# Designing a minibinder for an S4 domain protein

The target is the RNA-binding S4 domain-containing protein from Metamycoplasmataceae.

Target sequence: MTILIKGEFLTIGQLIKKIKLIDSGGQIKQFMQSHQVKINGKLINTRNTKVRVGDTIWIDDQLYTIKAQNNEE

Starting binder: NEEEEEMSEAAVKELKELGEDGDYIALILKNMKGGTRKEQIMVLKFIVKSYKDIDPKVLEEMIIYILRQHGIGSPSLLKEVKKIIKEAQ

In silico complex, binder last:
């Protein structure tokens, strides 16, 4: 799944909420404890980790990629 | 032309024409280095699916070149690249 961002980054917590894996930010700590989240092959456990264009993110064996949102489209 | 270590002129031209998308492909391939083989295969399938308009032989050459530049072009992974591209046709 490709995720378009307008800024330079999202936090992984913002990403998980954006793709609706949780309903609210209050659920992110429990989500991170009960699911495997990898960024560029490295397991991470904090919701404030930044993700940028070109990062590969795996959540429960699903691939998510970050691409810049292009204004001309 | 028989040297497997360099890209053909067609692949170099396509990479230049891609511009920012070429940089994006290279960055994603670099960043998969830390992944398991299964995760790396998922990234390769994503790239091949996303760039179906590129000549399959050209795309194969670009991917293999980039993987070798980052030290992750093992023979077994390169076989997976070829398999993925063949299956996408």
């Amino acid at each position: 799944m490709t995720i378009l961002i307008k800024g330079e980054f999202l936090t992984i917590g913002q990403l998980i909420k954006k793709i609706k894996l949780i309903d609210s930010g209050g659920q992110i700590k429990q989500f991170m404890q009960s699911h495997q989240v990898k960024i560029n092959g490295k397991l991470i456990n904090t919701r404030n980790t930044k993700v940028r264009v070109g990062d590969t993110i795996w959540i429960d064996d699903q691939l998510y990629t970050i691409k810049a949102q292009n204004n001309e489209e | 032309n028989e040297e497997e270590e360099e890209m053909s002129e067609a692949a170099v031209k396509e990479l230049k024409e891609l511009g920012e998308d070429g940089d994006y492909i290279a960055l994603i391939l670099k960043n998969m280095k830390g992944g398991t083989r299964k995760e790396q295969i998922m990234v390769l399938k994503f790239i091949v699916k996303s760039y179906k308009d590129i000549d399959p032989k050209v795309l194969e050459e670009m991917i293999i070149y980039i993987l070798r530049q980052h030290g992750i072009g093992s023979p077994s992974l390169l076989k997976e690249v070829k398999k993925i591209i063949k299956e996408a046709q």

All structures and binding effects described here are computed, not measured.

## Helices 2 and 3 against the target's strands

Problem: Round 1 gives the binder G35L in a loop, plus E39I and F46I in helix 3. How do these aliphatic side chains fare?

Solution: They are predicted to weaken binding greatly, so the starting design remains the parent, the best design so far. In it, G35 grazes target G41, E39 forms a salt bridge with target K38 and leans on W58, and F46 covers target L63 and T65. The mutant cannot be placed reliably. Losing the charge or the ring may be responsible.

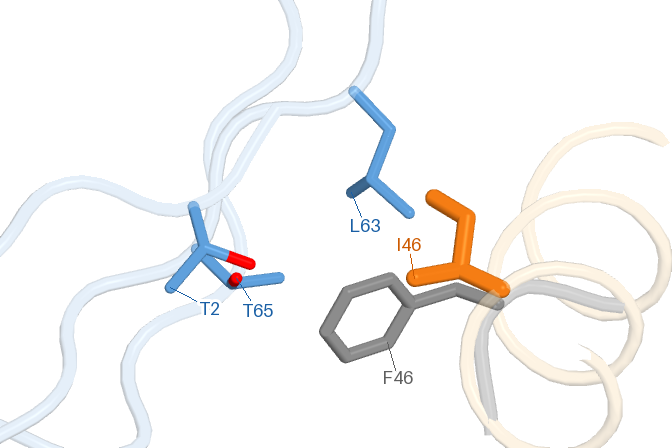
F46I overlaid on the parent's pose near target T2, L63 and T65, with the old side chain gray, the new one orange and target residues blue. These views use one predicted model apiece and draw its polar contacts as dashes; the description keeps to bonds found in a majority of the models.

Problem: What follows from I28R in helix 2 and M42L in helix 3 in round 2?

Solution: Predicted binding falls sharply, and the pair is dropped. The parent's I28 lies against target G54 and T65, and its M42 against target W58 and L63. No dependable pose emerges, but a long, charged arginine may fit poorly so near the target's backbone.

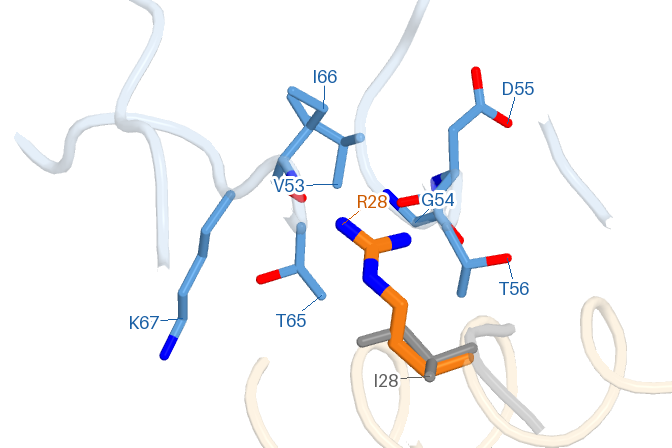
I28R superimposed on the parent's pose beside target G54, T56 and T65.

Problem: Round 3 combines N31L and G34T in helix 2 with E39Y. What would you expect?

Solution: This set is predicted to weaken binding severely and is discarded. In the parent, N31 rests on target N40 and hydrogen-bonds to the backbone of target G54, while G34 only brushes the target. The mutant's placement is uncertain, but leucine cannot make that hydrogen bond, nor can tyrosine replace E39's salt bridge.

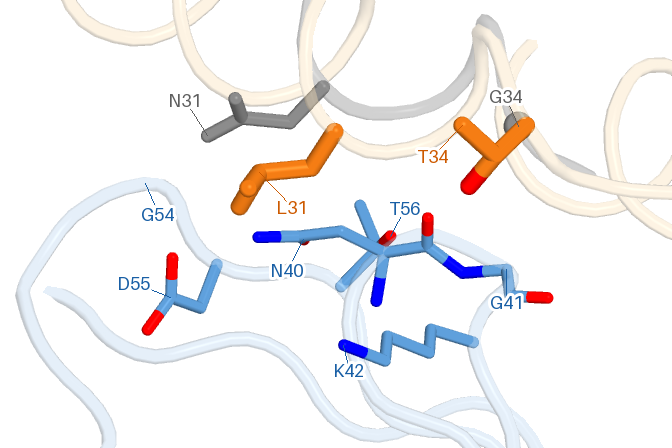
N31L and G34T overlaid on the parent's pose near target N40, G41 and G54.

Problem: How does the binder respond to I28V, M42K and, further along helix 3, S50E in round 4?

Solution: The mutations are predicted to strengthen binding, and all three enter the parent. V28 keeps target G54 but loses T65, K42 keeps target W58 but loses L63, and E50 just reaches target T2. Binder Y24 also leaves target V53. These mostly reduced contacts do not explain the gain.

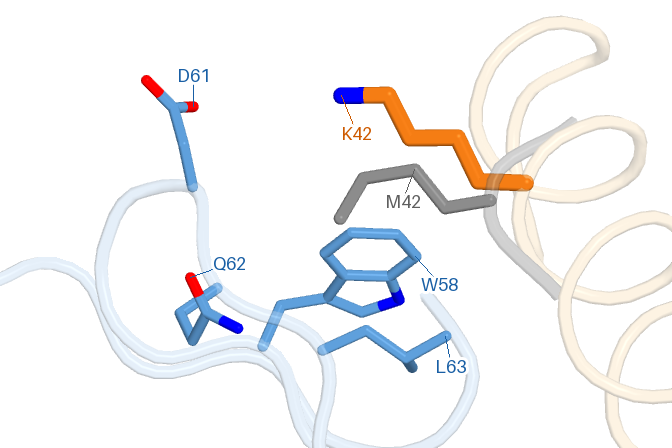
M42K beside target W58, D61 and L63.

Problem: Round 5 pairs F46H with I66L in the binder's helix 4. Which way does binding move?

Solution: It is predicted to strengthen greatly, and both mutations are kept. Like phenylalanine, H46 covers target L63 and T65, but it also meets M1 and T2 and hydrogen-bonds to both threonines. Binder V28 regains target T65, while binder E50 settles against target T2 and forms a salt bridge with K67. Binder position 66 makes no lasting contact either way, so the likelier cause is histidine, whose polar ring suits threonine hydroxyls.

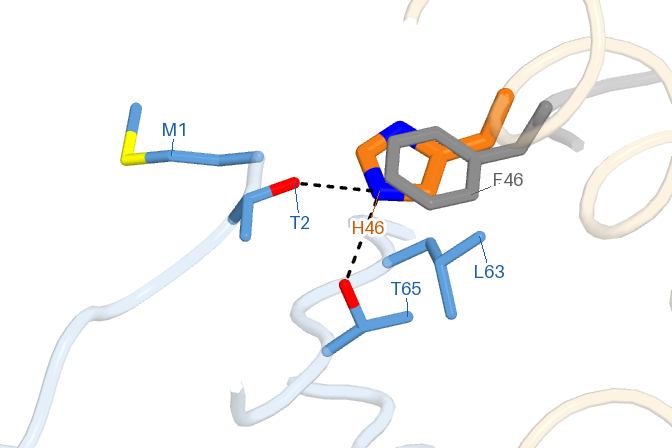
F46H among target M1, T2, L63 and T65.

## Around target K38 and K67

Problem: What do E39D and the loop mutations Y51L and D53E do in round 6?

Solution: They are predicted to weaken binding, so the parent stands. D39 preserves the contacts with target K38 and W58, and binder position 53 stays off the interface. L51, however, loses tyrosine's hydrogen bond to target K67, and binder E50's salt bridge to that lysine disappears too. Those losses plausibly explain the decline.

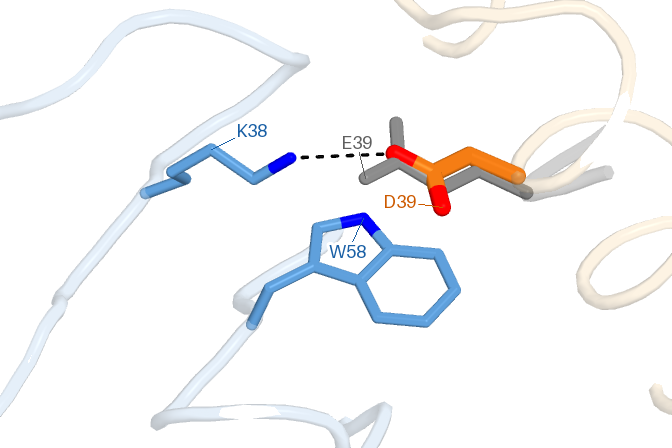
E39D next to target K38 and W58.

Problem: Round 7 brings V28T, K42A and E50F. How does this compare with the parent?

Solution: Modelled binding is far weaker, and none is retained. F50 lies against target T2 and K67 but cannot supply glutamate's hydrogen bond or salt bridge. T28 only skims the target where valine nestled against G54 and T65, although A42 still meets target W58. Binder L27 and H46 also lose packing, suggesting a broadly loosened interface.

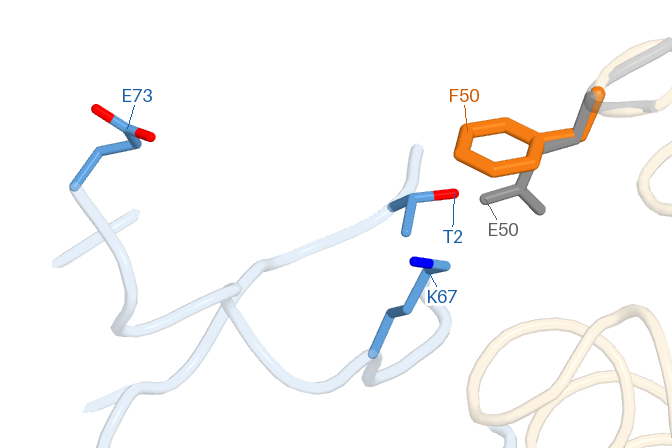
E50F with target T2, K67 and E73.

Problem: In round 8, helix 2 receives D21V and Y24Q. What is the effect?

Solution: The pair is predicted to weaken binding markedly and is set aside. V21 gives up the salt bridge to target K67. Y24 hydrogen-bonds to target T65 and spreads across T65, I66 and K67, whereas Q24 touches only K67. Binder L27 also slips off target G54, and a new contact between binder V43 and target T56 apparently cannot compensate.

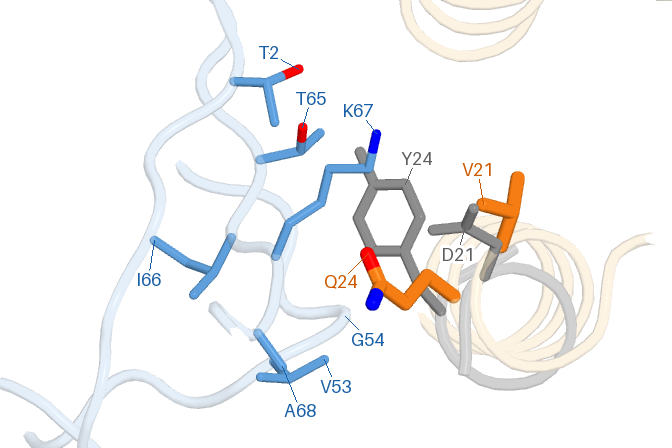
Y24Q and D21V near target T65, I66 and K67.

## The connecting loop and the flank of helix 2

Problem: Round 9 introduces E3N near the binder's N-terminus, E17K in helix 1 and G35L. What happens?

Solution: Binding is predicted to strengthen, making this the new parent. Where glycine hardly reached the target, L35 rests on N40 and W58. Binder K42 gains a hydrogen bond to the backbone of target D61 and binder V43 meets W58, though L27 and V28 lose target G54 and T65, respectively.

Leucine covering the tryptophan is a plausible cause, but the noncontacting mutations also change the binder's charge. G35L appeared in round 1 too, so that loss probably reflects its companions or its different parent.

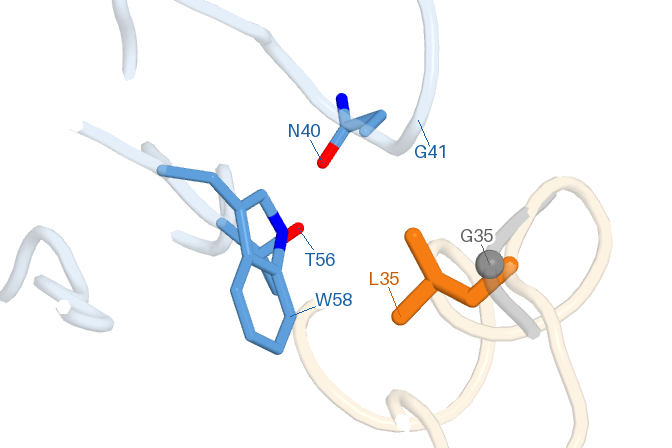
G35L beside target N40, G41, T56 and W58.

Problem: What comes of E6Y, in the N-terminal loop, and L27Q, in helix 2, in round 10?

Solution: Predicted binding is about the same, and the parent stays. Position 6 remains out of contact, while position 27 trades target V53 for G54, apparently an even exchange.

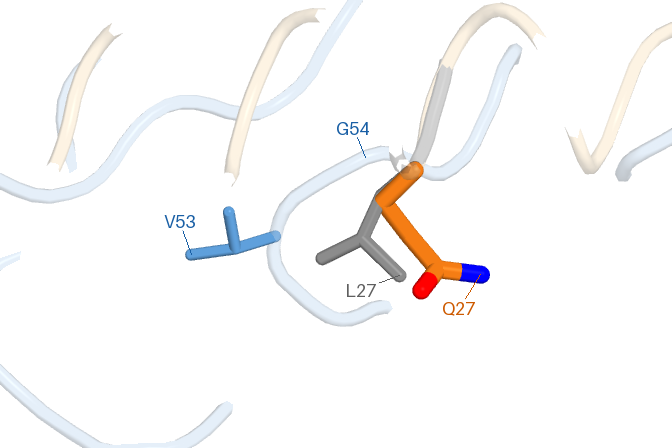
L27Q near target V53 and G54.

Problem: Round 11 joins L27Q to E9P in helix 1 and D23Y in helix 2. Where does that leave binding?

Solution: It is predicted to be essentially unchanged, so the set is not adopted. Q27 again shifts to target G54, P9 has no stable target partner, and Y23 newly covers target V53. An added contact need not bring a net gain.

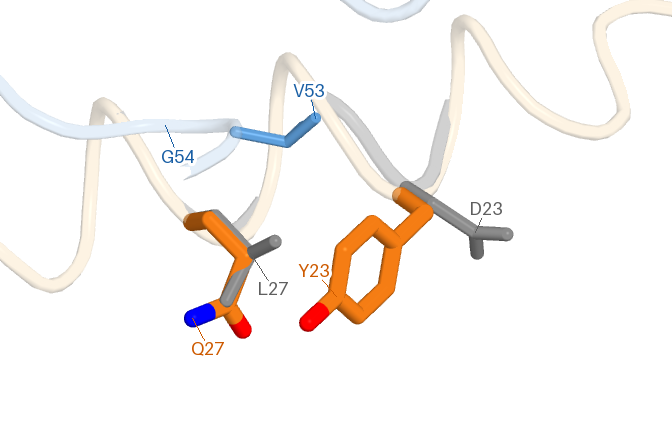
L27Q and D23Y alongside target V53 and G54.

## Along helix 2 and its neighbours

Problem: How do D21F, G34K and E50Y play out in round 12?

Solution: They are predicted to weaken binding drastically and are left behind. In the parent, D21 pairs with target K67, E50 hydrogen-bonds to target T2, and G34 sits at the edge of target N40 and G41. The mutant has no trustworthy pose, but replacing both acids near a lysine probably costs electrostatic attraction.

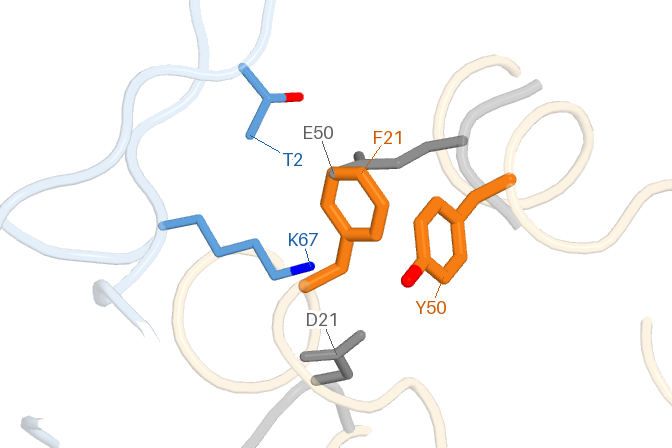
E50Y and D21F superimposed on the parent's pose near target T2 and K67.

Problem: Round 13 makes E20N in helix 2, together with Y24V and E39A. What is your guess?

Solution: Computed binding drops steeply, and the parent is unchanged. E20 only brushes target E73, but Y24 spans target V53, T65, I66 and K67, and E39 engages target K38 and W58. With no reliable placement, we can only infer that losing the broad ring, the charge or both is costly.

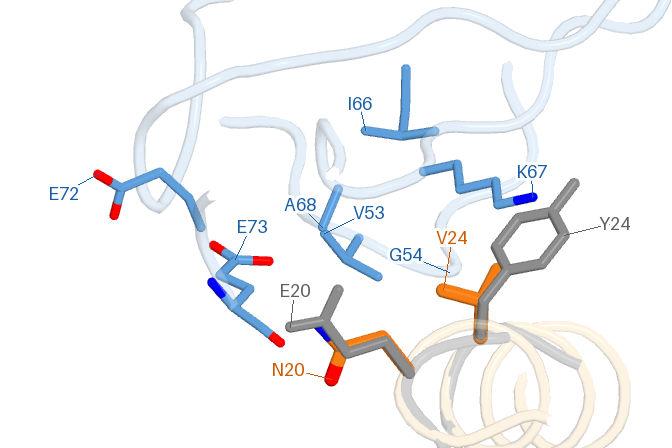
Y24V and E20N overlaid on the parent's pose near target V53, I66, K67 and E73.

Problem: What results from D21Y, L27M and L35A in round 14?

Solution: Much weaker binding is predicted, and the mutations are dropped. Y21 loses the salt bridge to target K67, M27 only grazes target V53 and G54, and A35 falls short of target W58. Binder Y24 also loses packing against target T65 and I66, and binder V43 against W58, so the damage seems widely spread.

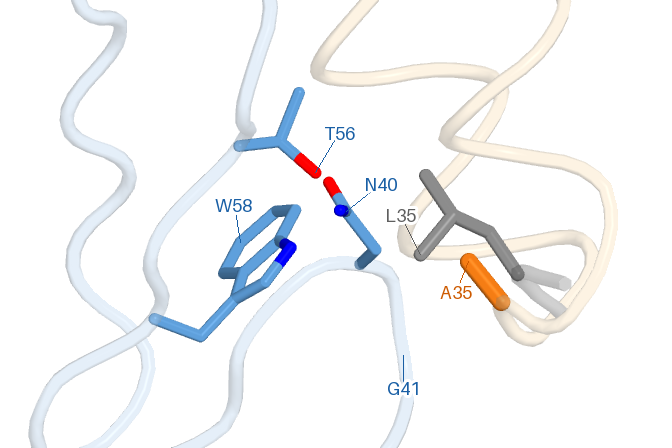
L35A with target N40, G41 and W58.

Problem: Round 15 tries N1G at the binder's N-terminus, E20F and L35F. How does it turn out?

Solution: The combination is predicted to weaken binding and is not kept. Position 1 stays clear of the target, and position 20 swaps a glancing contact with target E73 for one with N70. F35 touches target N40, G41 and T56 but misses W58. Binder K42 loses its hydrogen bond to target D61, and binder Y24 leaves target V53. Leucine's shape may suit this spot better than a rigid ring.

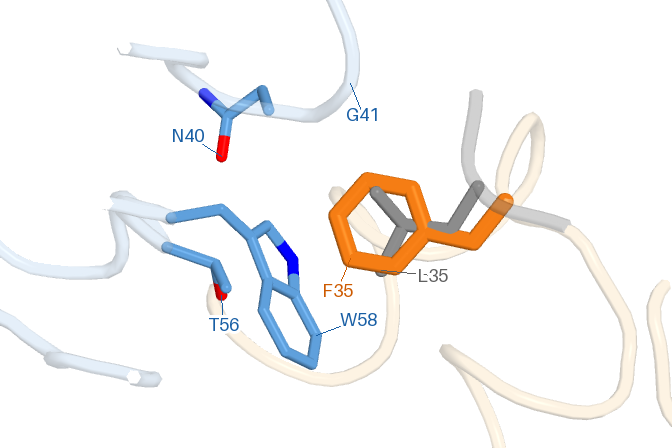
L35F among target N40, G41, T56 and W58.

Problem: What does E20S do alongside L27Q in round 16?

Solution: Predicted binding holds roughly level, leaving the parent in place. S20 brushes target N70 instead of E73, and Q27 moves from target V53 to G54. The acid at position 20 appears dispensable.

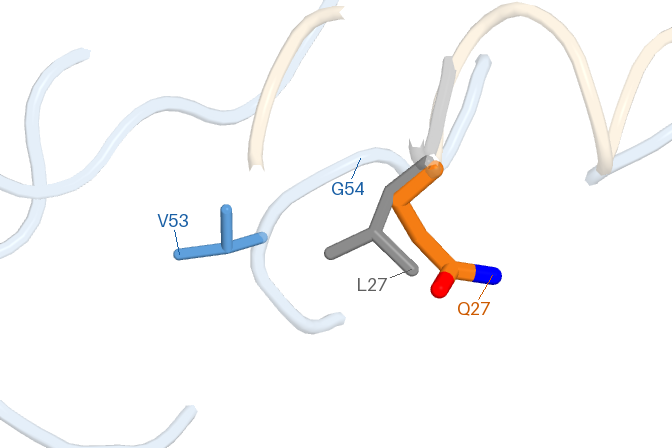
L27Q beside target V53 and G54.

Problem: Round 17 couples L27Q with V58I in the binder's helix 4. What is the outcome?

Solution: No appreciable change in binding is predicted, and the parent carries on. Binder position 58 has no persistent target contact with either side chain, and Q27 again exchanges target V53 for G54. Glutamine thus seems tolerated here in varied company.

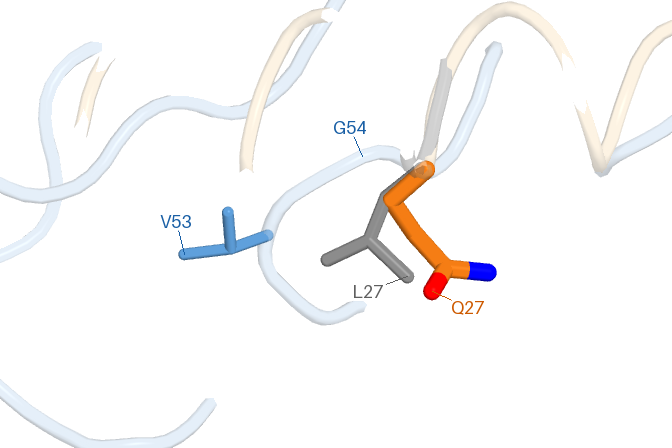
L27Q facing target V53 and G54.

Problem: How does the binder take N31D, E39Y and E50Q in round 18?

Solution: These are predicted to weaken binding greatly and are rejected. No convincing pose is found, so the reasons are inferences. Aspartate lacks the amide with which N31 can donate a hydrogen bond to the backbone of target G54. Y39 cannot form the salt bridge to target K38, and Q50 removes the charge beside target T2.

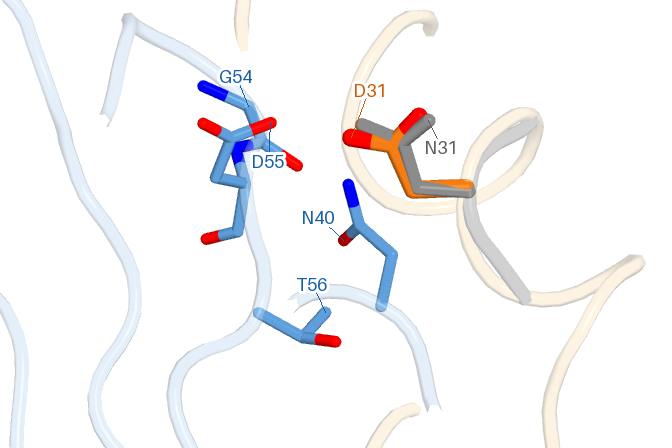
N31D overlaid on the parent's pose near target N40, G54, D55 and T56.

## The whole interface

The best design comes from round 9 and is predicted to bind far more strongly than the start. It carries E3N, E17K, I28V, G35L, M42K, F46H, S50E and I66L, and its interface is modelled with confidence.

Final binder: NENEEEMSEAAVKELKKLGEDGDYIALVLKNMKGLTRKEQIKVLKHIVKEYKDIDPKVLEEMIIYLLRQHGIGSPSLLKEVKKIIKEAQ

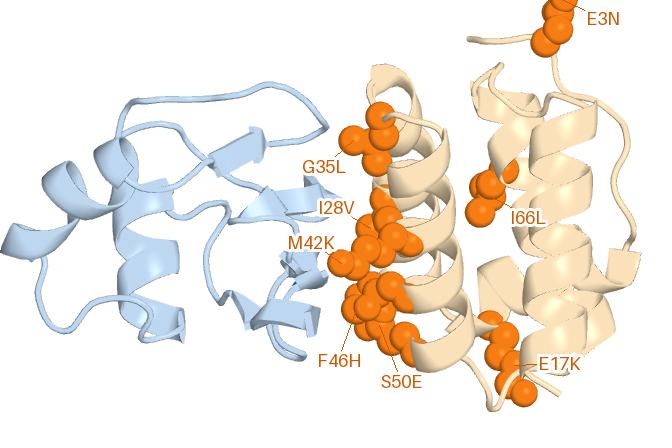
The final complex, with the target pale blue, the binder pale orange and side chains that differ from the start as orange spheres.

What does this target want? Because the mutations come in groups, each position's role is an inference. The predictions favor rings that both pack and hydrogen-bond along the target's strands: binder H46 at target T2 and T65, and binder Y24 across target T65 to K67. They favor acids at binder 21 and 39, facing target K67 and K38. They also favor hydrogen-bonding side chains at binder N31, E50 and Y51, which meet the target's G54 backbone, T2 and K67, respectively.

Around target W58, the favored arrangement is a medium-sized hydrophobic residue at binder 35, supported by binder K42 and V43. A compact valine at binder 28 suits target G54, while binder 20, 23 and 27 appear to leave room for variation.

The predictions argue against sets that replace the interface acids with uncharged residues, remove the ring at binder 24 or 46, take away the amide at 31, put arginine or threonine at 28, or exchange L35 for alanine or phenylalanine.